# Fitting a nanobody to a peptidylprolyl isomerase

The target, a peptidylprolyl isomerase: MGVTKTIIKEGSGEKPKPGQTVVIEYTGWLKDASKSDKKGNKFDSSVGRGDFEVKIGVGQVIRGWDEGVTQMRVGEKATLDISRLNSPGTDSMPSDFGYGARGFPGHIPANADLMFDVELKDLK

The starting binder, a nanobody: QLQLVESGGGLVQAGGSMRLSCAASRNFGNYLVGWHRQAPGKQRELVAKILNGETDYADSVKGRFTISRDNTKNTVYLQMNSLKVEDTAVYYCAAFDGLKWESYWGQGTQVTVSS

Modelled complex:
């Protein structure tokens, strides 16, 4: 419900299984409905730094990635349109001494709808 | 979890220079990293940020401050030149993980600019 995938380039390989490490190139933007491609301010990218590796499907990334990337095949490039329809009472502050905070004050809001371009390059 | 430690703060005369360092406990080269500052009685403000070599600055520090990253040392720097008394603040390093939608903060380092 919260993620819509639009294929840019079809892949032919396997889909990731939960817990599997994916190798990904990505760029993320805040969603801006006034833009034709909905891509507002860029907040993250792996481009130019080498590919990003993470265990997918197990809550190590935002839910839209766990849901969206597990639907992709190796070789696929897609846009993920991720709705952050948080439940009422979404935690507004860090959980404890760990000092994690949602968003990036002064630049990135705590809750946002997001656009990602993602290329699933490999599975490990 | 990612730990950030700021260093390099202290007392400096107006017109002087100072370099702050933000060391990470692990590789954070994929993070948006920023320096924020908070003067007494003021809101914390973002003064510089870096993502993939792209930098941006608050108008109040543009031309005087330079943010840079050395991924081989897991460290981000803030070079502050032509310091003014109004630059006096606690400076915080922060890193944003856009895949978890979380920021990690250091404890801050005091910069005091005397006239």
């Amino acid at each position: 419900m919260g993620v819509t995938k639009t294929i840019i380039k079809e892949g032919s390989g396997e889909k990731p299984k939960p817990g599997q490490t994916v190798v990904i190139e990505y760029t993320g933007w805040l969603k801006d409905a006034s833009k034709s491609d909905k891509k507002g301010n860029k907040f993250d990218s792996s481009v130019g730094r080498g590919d990003f590796e993470v265990k997918i499907g197990v809550g190590q990334v935002i839910r839209g990635w766990d849901e969206g990337v597990t639907q992709m095949r190796v070789g696929e490039k897609a846009t993920l349109d991720i709705s952050r329809l948080n439940s009422p009472g979404t935690d507004s502050m860090p959980s404890d001494f760990g000092y994690g905070a949602r968003g990036f004050p002064g630049h990135i809001p705590a809750n946002a709808d997001l656009m990602f371009d993602v290329e699933l390059k490999d599975l490990k | 979890q990612l730990q950030l430690v700021e260093s390099g703060g202290g007392l400096v005369q107006a017109g002087g220079s100072m370099r702050l360092s933000c060391a990470a406990s692990r590789n954070f080269g994929n993070y948006l990293v920023g320096w924020h500052r908070q003067a007494p009685g003021k809101q914390r403000e973002l003064v510089a940020k870096i993502l993939n070599g792209e930098t941006d600055y608050a108008d109040s520090v543009k031309g005087r401050f330079t943010i840079s990253r050395d991924n081989t040392k897991n460290t981000v720097y803030l070079q502050m030149n032509s310091l003014k008394v109004e630059d006096t603040a606690v400076y915080y390093c922060a890193a944003f993980d856009g895949l978890k939608w979380e920021s990690y903060w250091g404890q801050g380092t005091q910069v005091t600019v005397s006239s």

The target's site includes a hydrophobic pocket (Tyr26, Phe52, Val61, Trp65, Phe116), a loop carrying Phe104 and Ile108, and a charged patch where Asp44 and Arg49 lie near Phe43. The nanobody reaches into the pocket with CDR3, while its other CDRs and framework help cover the surroundings.

All structures and binding outcomes here are computed, not measured. Residues are numbered sequentially along each chain, not by an antibody scheme. Each trial modifies the best design so far, called the parent.

## Trial 1

Problem: Binder Gly34 in CDR1 grazes target Phe104, while Phe96 in CDR3 rests against target Phe43, Gly103, Phe104 and Ile108. Should p.Gly34Asp/p.Phe96Asp be considered a gain-of-binding variant?

Solution: No, it is predicted to lose binding, and no reliable pose emerges. Carboxylates probably suit this greasy surface poorly, though either change could be responsible.

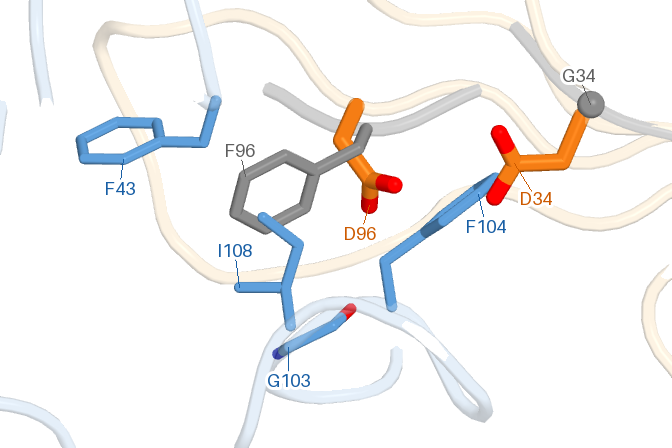
The p.Gly34Asp/p.Phe96Asp variant is laid onto the parent's pose, with old side chains gray, new ones orange, and target residues, including Phe104 and Ile108, blue. These views use one predicted model apiece and draw its polar contacts as dashes; the text counts only contacts that most of the models share.

## Trial 2

Problem: Binder Leu32 in CDR1 contacts target Phe104 and Ile108, and Glu102 in CDR3 skims target Ala101, Arg102 and Gly103. Does p.Leu32Val/p.Glu102Trp strengthen binding?

Solution: No, predicted binding gets weaker, and the binder's placement is uncertain. Valine may be too short to reach the target loop, or tryptophan may crowd it.

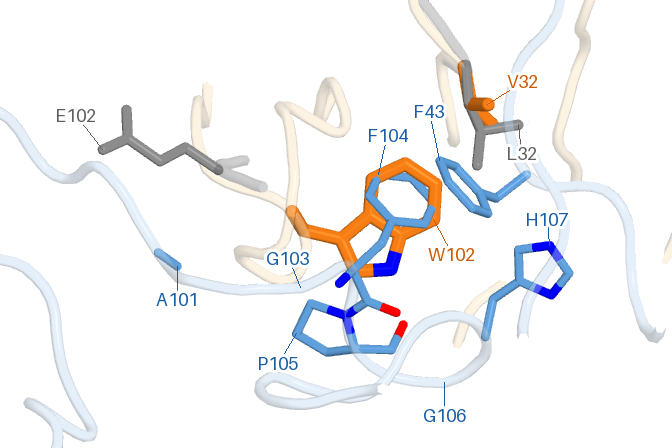
The p.Leu32Val/p.Glu102Trp variant is overlaid on the parent's pose near target Ala101, Gly103 and Phe104.

## Trial 3

Problem: Binder Tyr31 in CDR1 has no consistent partner, whereas binder Phe96 lies against target Phe43, Gly103, Phe104 and Ile108. Does p.Tyr31Asn/p.Phe96Leu bind less well than the parent?

Solution: Yes, less well in the prediction, with no dependable pose. Leucine may be a poor substitute for a flat ring among aromatic neighbors, but an indirect effect of binder Asn31 is also possible.

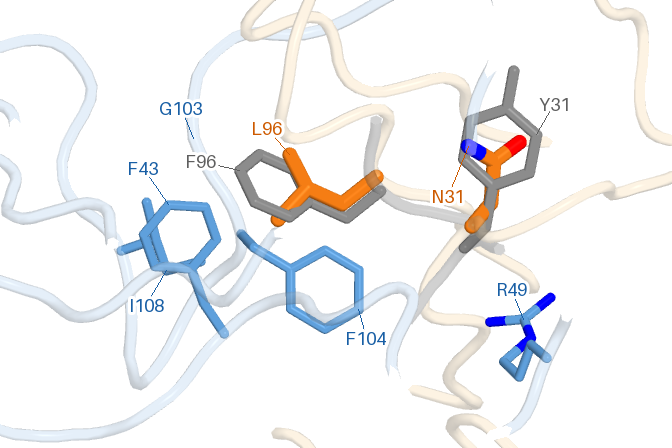
The p.Tyr31Asn/p.Phe96Leu changes appear with target Phe43, Arg49, Phe104 and Ile108.

## Trial 4

Problem: Binder Asn52 in CDR2 hydrogen-bonds to target Arg49, and Gly98 in CDR3 brushes target Phe43, Asp44 and Phe116. True or false: p.Asn52Asp/p.Gly98Arg changes binding very little.

Solution: False; predicted binding improves, and this becomes the parent. Binder Asp52 forms a salt bridge with target Arg49, while binder Arg98 bridges to target Asp44 and leans on Phe43. Binder Ser103 also gains contact with target Arg102.

Matching the patch's charges seems to outweigh the costs. Binder Arg98 sits near the similarly charged target Arg49, binder Leu51 loses its packing against target Phe43 and Asp44, and binder Glu54 loses its salt bridge to target Lys42.

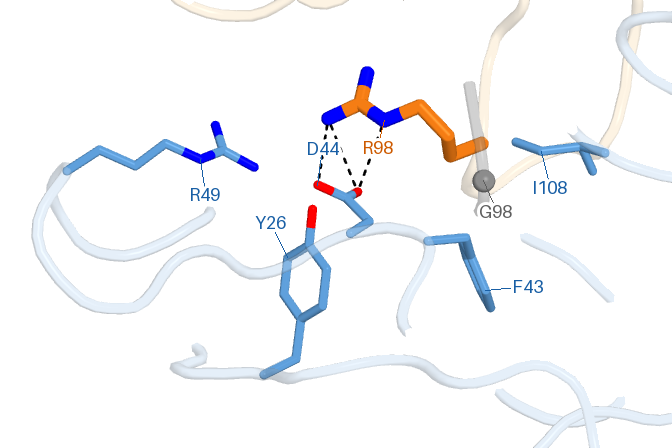
The p.Gly98Arg change is shown with target Phe43, Asp44 and Arg49.

## Trial 5

Problem: Binder Leu99 in CDR3 sits among target Tyr26, Phe52, Trp65 and Phe116, and shares a backbone hydrogen bond with target Ile62. Should p.Leu99Pro be considered a gain-of-binding variant?

Solution: No, a large loss of binding is predicted, and the pose is unresolved. Proline lacks a backbone NH and has little reach, so it may compromise both the hydrogen bond and the filling of the pocket.

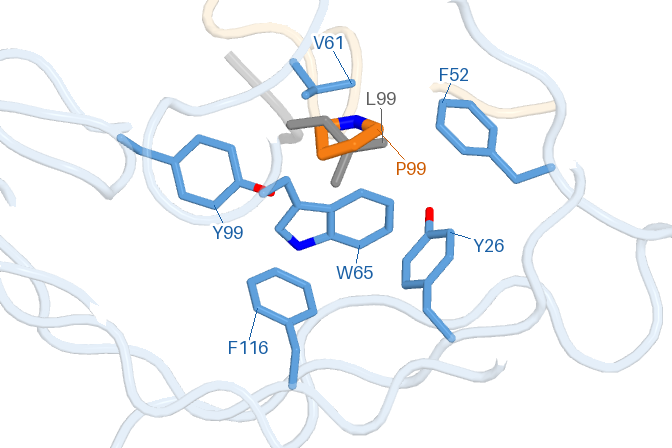
The p.Leu99Pro change appears with target Tyr26, Phe52, Trp65 and Phe116.

## Trial 6

Problem: Binder Asp52 pairs with target Arg49. Binder Trp101 in CDR3 contacts target Phe43, Pro88, Ile108 and Leu114 and hydrogen-bonds to the backbone of Pro109 and Ala110. Does p.Asp52Thr/p.Trp101His strengthen binding?

Solution: No, computed binding gets much weaker, without a trustworthy pose. Threonine cannot form a salt bridge and histidine offers less nonpolar surface than tryptophan, so both may contribute.

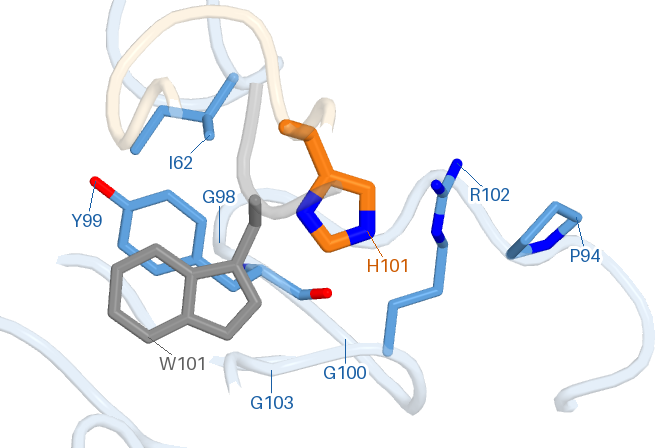
The p.Trp101His change is drawn with target Ile62, Tyr99, Arg102 and Gly103.

## Trial 7

Problem: Binder Val33 in CDR1 only grazes target Phe104, while binder Leu99 occupies the aromatic pocket. Does p.Val33Tyr/p.Leu99Met bind less well than the parent?

Solution: No, it is predicted to bind better, and both changes carry forward. Binder Tyr33 still hardly meets the target. Binder Met99 keeps the contacts with target Tyr26, Phe52, Trp65 and Ile62, but not Phe116. These local contacts do not explain the gain, although binder Asn30 now settles against target Arg49, which may help.

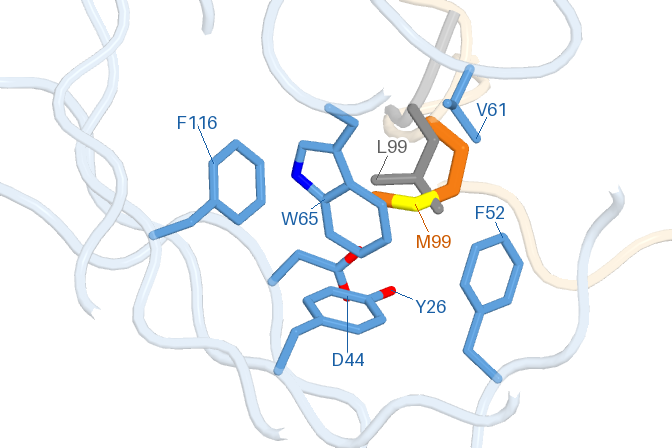
The p.Leu99Met change is shown among target Tyr26, Phe52, Trp65 and Phe116.

## Trial 8

Problem: Binder Asn30 in CDR1 rests on target Arg49, and binder Met99 touches target Tyr26, Phe52 and Trp65. True or false: p.Asn30Ala/p.Met99Leu changes binding very little.

Solution: False; predicted binding deteriorates sharply. Binder Leu99 reproduces methionine's contacts, but Ala30 scarcely reaches target Arg49. That points toward the loss of asparagine, though the paired changes prevent a firm assignment.

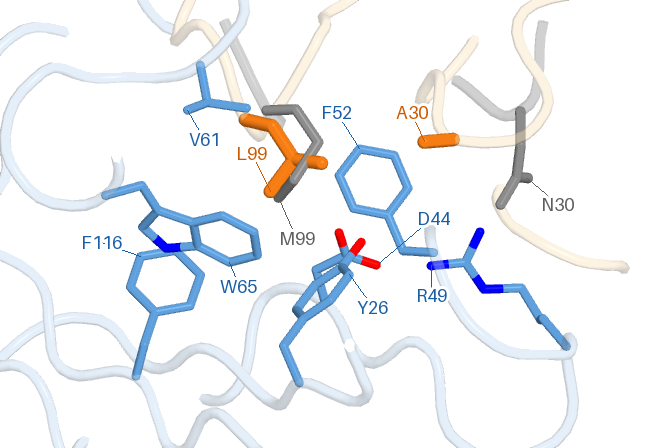
The p.Asn30Ala/p.Met99Leu changes appear with target Tyr26, Arg49, Phe52 and Trp65.

## Trial 9

Problem: In the binder's CDR3, Phe96 presses against target Gly103, Phe104 and Ile108, and Lys100 lies against target Gln60. Should p.Phe96Thr/p.Lys100Tyr be considered a gain-of-binding variant?

Solution: No, modelled binding falls steeply, and the binder cannot be placed reliably. Small, polar threonine probably covers the hydrophobic loop poorly. The tyrosine's own effect is unknown.

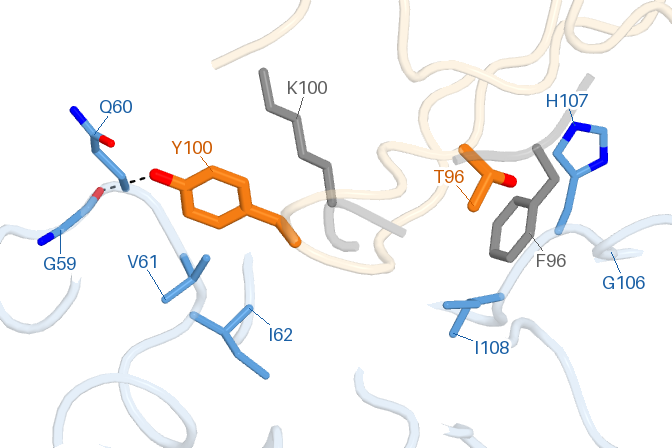
The p.Phe96Thr/p.Lys100Tyr changes are drawn with target Gln60, Ile62 and Ile108.

## Trial 10

Problem: Binder Phe96 covers the target's Phe104 loop, while binder Arg98 contacts target Phe43 and pairs with Asp44. Does p.Phe96Leu/p.Arg98Gly strengthen binding?

Solution: No, binding is expected to get much weaker, and no convincing pose appears. Removing an aromatic ring and a salt bridge together plausibly loosens CDR3, and glycine may add unwanted flexibility.

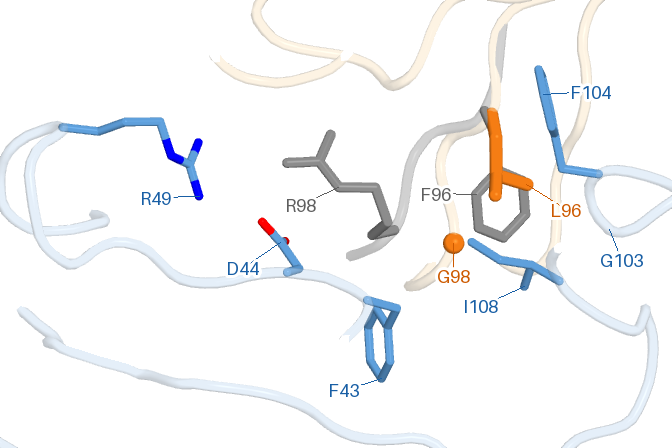
The p.Phe96Leu/p.Arg98Gly variant is laid onto the parent's pose beside target Phe43, Asp44 and Phe104.

## Trial 11

Problem: Binder Arg98 touches target Phe43 and bridges to Asp44, but also lies near the target's positive Arg49. Does p.Arg98Gln bind less well than the parent?

Solution: Yes, it is predicted to bind less well. Binder Gln98 hydrogen-bonds to target Asp44 but gives up the salt bridge and the Phe43 contact, while binder Met99 picks up target Val61. Arginine's charge and reach appear to be worth the nearby repulsion.

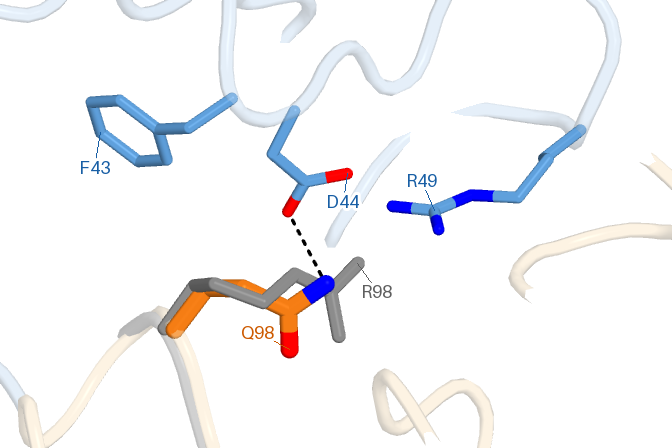
The p.Arg98Gln change appears with target Phe43, Asp44 and Arg49.

## Trial 12

Problem: Binder Gly34, which has no side chain, makes only glancing contact with target Phe104. True or false: p.Gly34Met changes binding very little.

Solution: False; computed binding deteriorates greatly, leaving the pose uncertain. Aspartate here was also part of an unfavorable variant, so the likely issue is space: glycine may leave room for the target's ring.

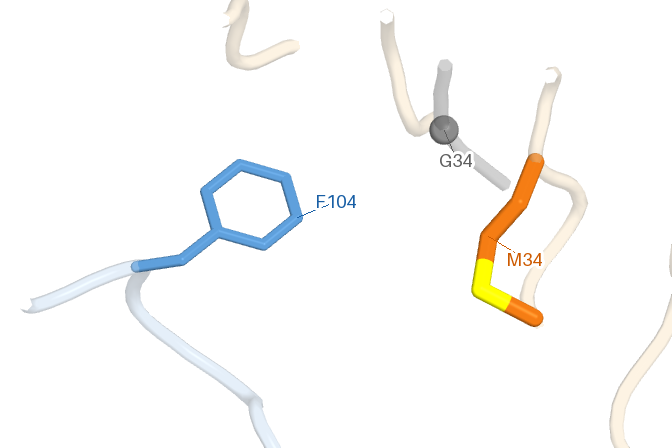
The p.Gly34Met change is shown beside target Phe104.

## Trial 13

Problem: Binder Ala94, at the base of CDR3, touches target Phe104. Should p.Ala94Leu be considered a gain-of-binding variant?

Solution: Yes, a large gain in binding is predicted, and this becomes the parent. Binder Leu94 still meets target Phe104, probably filling the space beside the ring more completely than a methyl group can. Binder Lys49 now contacts that ring too, and framework Arg44 gains packing and a backbone hydrogen bond with target Tyr99, suggesting a closer fit along the loop.

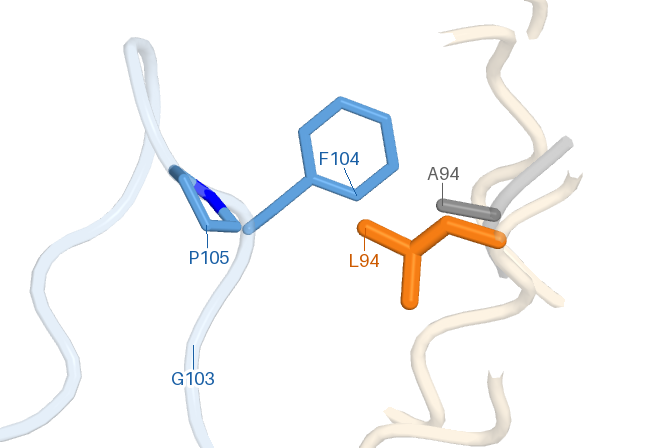
The p.Ala94Leu change appears with target Gly103, Phe104 and Pro105.

## Trial 14

Problem: Binder Tyr33 skims target Phe104, and binder Leu94 sits against it. Does p.Tyr33Asn/p.Leu94Tyr strengthen binding?

Solution: No, predicted binding gets far weaker, with no settled pose. A rigid tyrosine may overfill the space that suits leucine, although binder Asn33 could also disturb CDR1.

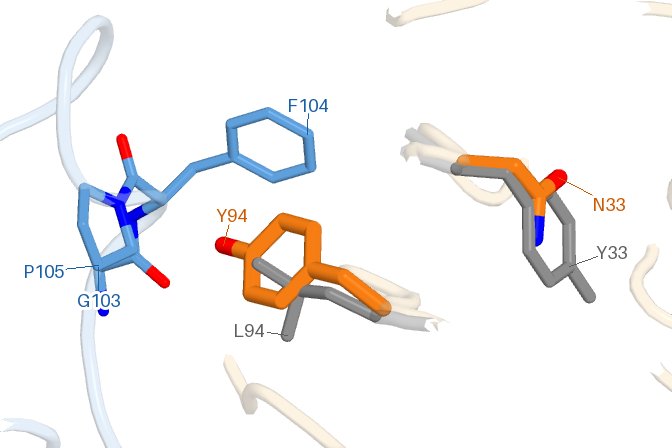
The p.Tyr33Asn/p.Leu94Tyr variant is overlaid on the parent's pose by target Gly103, Phe104 and Pro105.

## Trial 15

Problem: Binder Arg98 pairs with target Asp44. Binder Trp101 nestles against target Phe43, Ile108 and Leu114, with hydrogen bonds to Arg102, Pro109 and Ala110. Does p.Arg98Lys/p.Trp101Asp bind less well than the parent?

Solution: Yes, far less well by prediction, and its placement is unclear. Lysine preserves the positive charge, so the likelier culprit is a small, charged aspartate in tryptophan's hydrophobic niche, though neither change is tested alone.

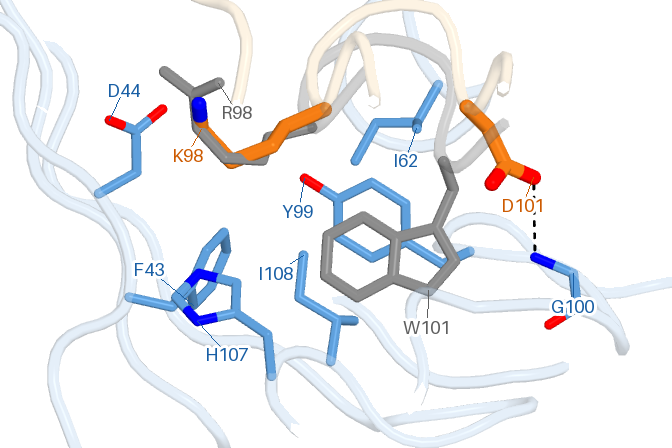
The p.Arg98Lys/p.Trp101Asp changes are drawn with target Phe43, Asp44 and Ile108.

## Trial 16

Problem: Binder Leu51 in CDR2 makes only faint contact with target Phe43. True or false: p.Leu51Tyr changes binding very little.

Solution: False; modelled binding deteriorates. Binder Tyr51 hydrogen-bonds to target Asp44 and Arg49, but that arginine loses its salt bridge with binder Asp52 and its packing with binder Asn30. The new bonds seem to displace more valuable interactions.

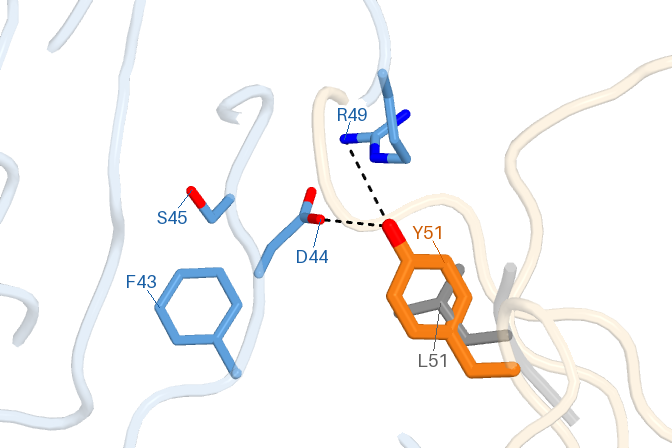
The p.Leu51Tyr change appears with target Phe43, Asp44, Ser45 and Arg49.

## Trial 17

Problem: Binder Leu32 leans on target Phe104, and binder Leu51 brushes target Phe43. Should p.Leu32Tyr/p.Leu51Arg be considered a gain-of-binding variant?

Solution: No, it is predicted to lose binding heavily. Binder Tyr32 contacts target Phe104 and Ile108 and hydrogen-bonds to Asp44 and the Phe43 backbone, while binder Arg51 hardly engages.

Despite further gains elsewhere, binder Asn30 slips off target Arg49, binder Arg98 leaves target Phe43, and binder Ser103 loses its bond to the backbone of target Arg102. Added bulk and positive charge may upset the existing network.

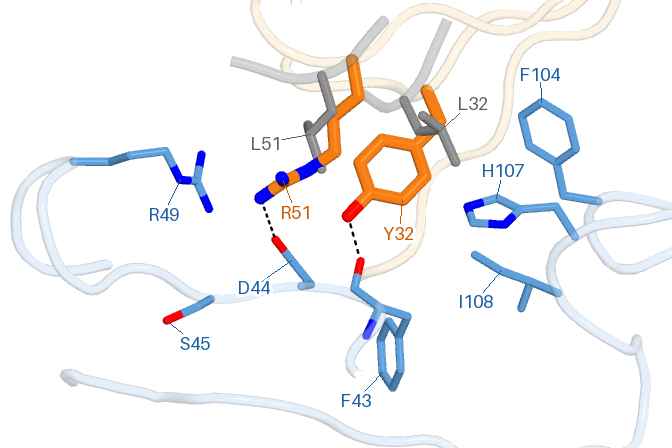
The p.Leu32Tyr/p.Leu51Arg changes are shown with target Phe43, Asp44, Arg49 and Phe104.

## What this target wants from a binder

The best design, from trial 13: QLQLVESGGGLVQAGGSMRLSCAASRNFGNYLYGWHRQAPGKQRELVAKILDGETDYADSVKGRFTISRDNTKNTVYLQMNSLKVEDTAVYYCLAFDRMKWESYWGQGTQVTVSS

It carries p.Val33Tyr/p.Asn52Asp/p.Ala94Leu/p.Gly98Arg/p.Leu99Met and is predicted to bind far better than the start, with a confidently modelled interface.

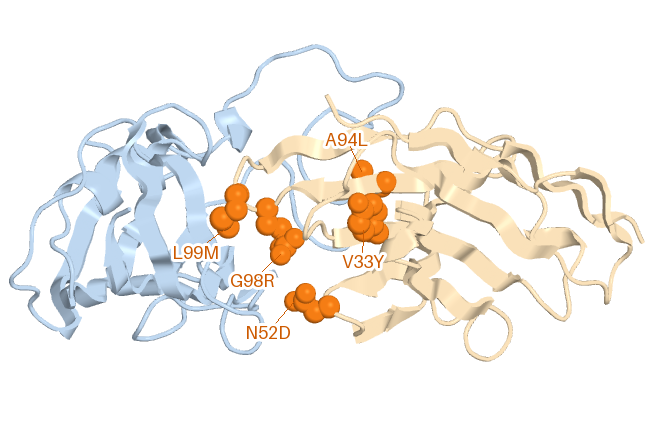
The whole final complex shows the target in pale blue, the binder in pale orange, and side chains that differ from the start as orange spheres.

The predictions favor a snug hydrophobic enclosure for target Phe104. Binder Leu94 is the clearest gain, and Gly34 appears to supply the necessary room. Leu32 and Phe96 also look worth keeping, although they are replaced only alongside other changes. Framework His36, Arg44, Leu46 and Trp105 extend the contact along the same target loop.

In the aromatic pocket, they favor a flexible, nonpolar side chain at binder position 99, methionine in the best design, with a backbone free to bond to target Ile62. Binder position 101 seems to need tryptophan's combination of a broad ring and hydrogen bonding.

At the charged patch, they favor complementary partners: binder Arg98 for target Asp44, and binder Asp52, supported by Asn30, for target Arg49.

They disfavor proline at binder position 99, bulk at 34, and variants that shrink the rings at 96 or 101. Variants with larger polar residues at 32 or 51 also fare poorly, suggesting that new hydrogen bonds here are not worth the established contacts they cost.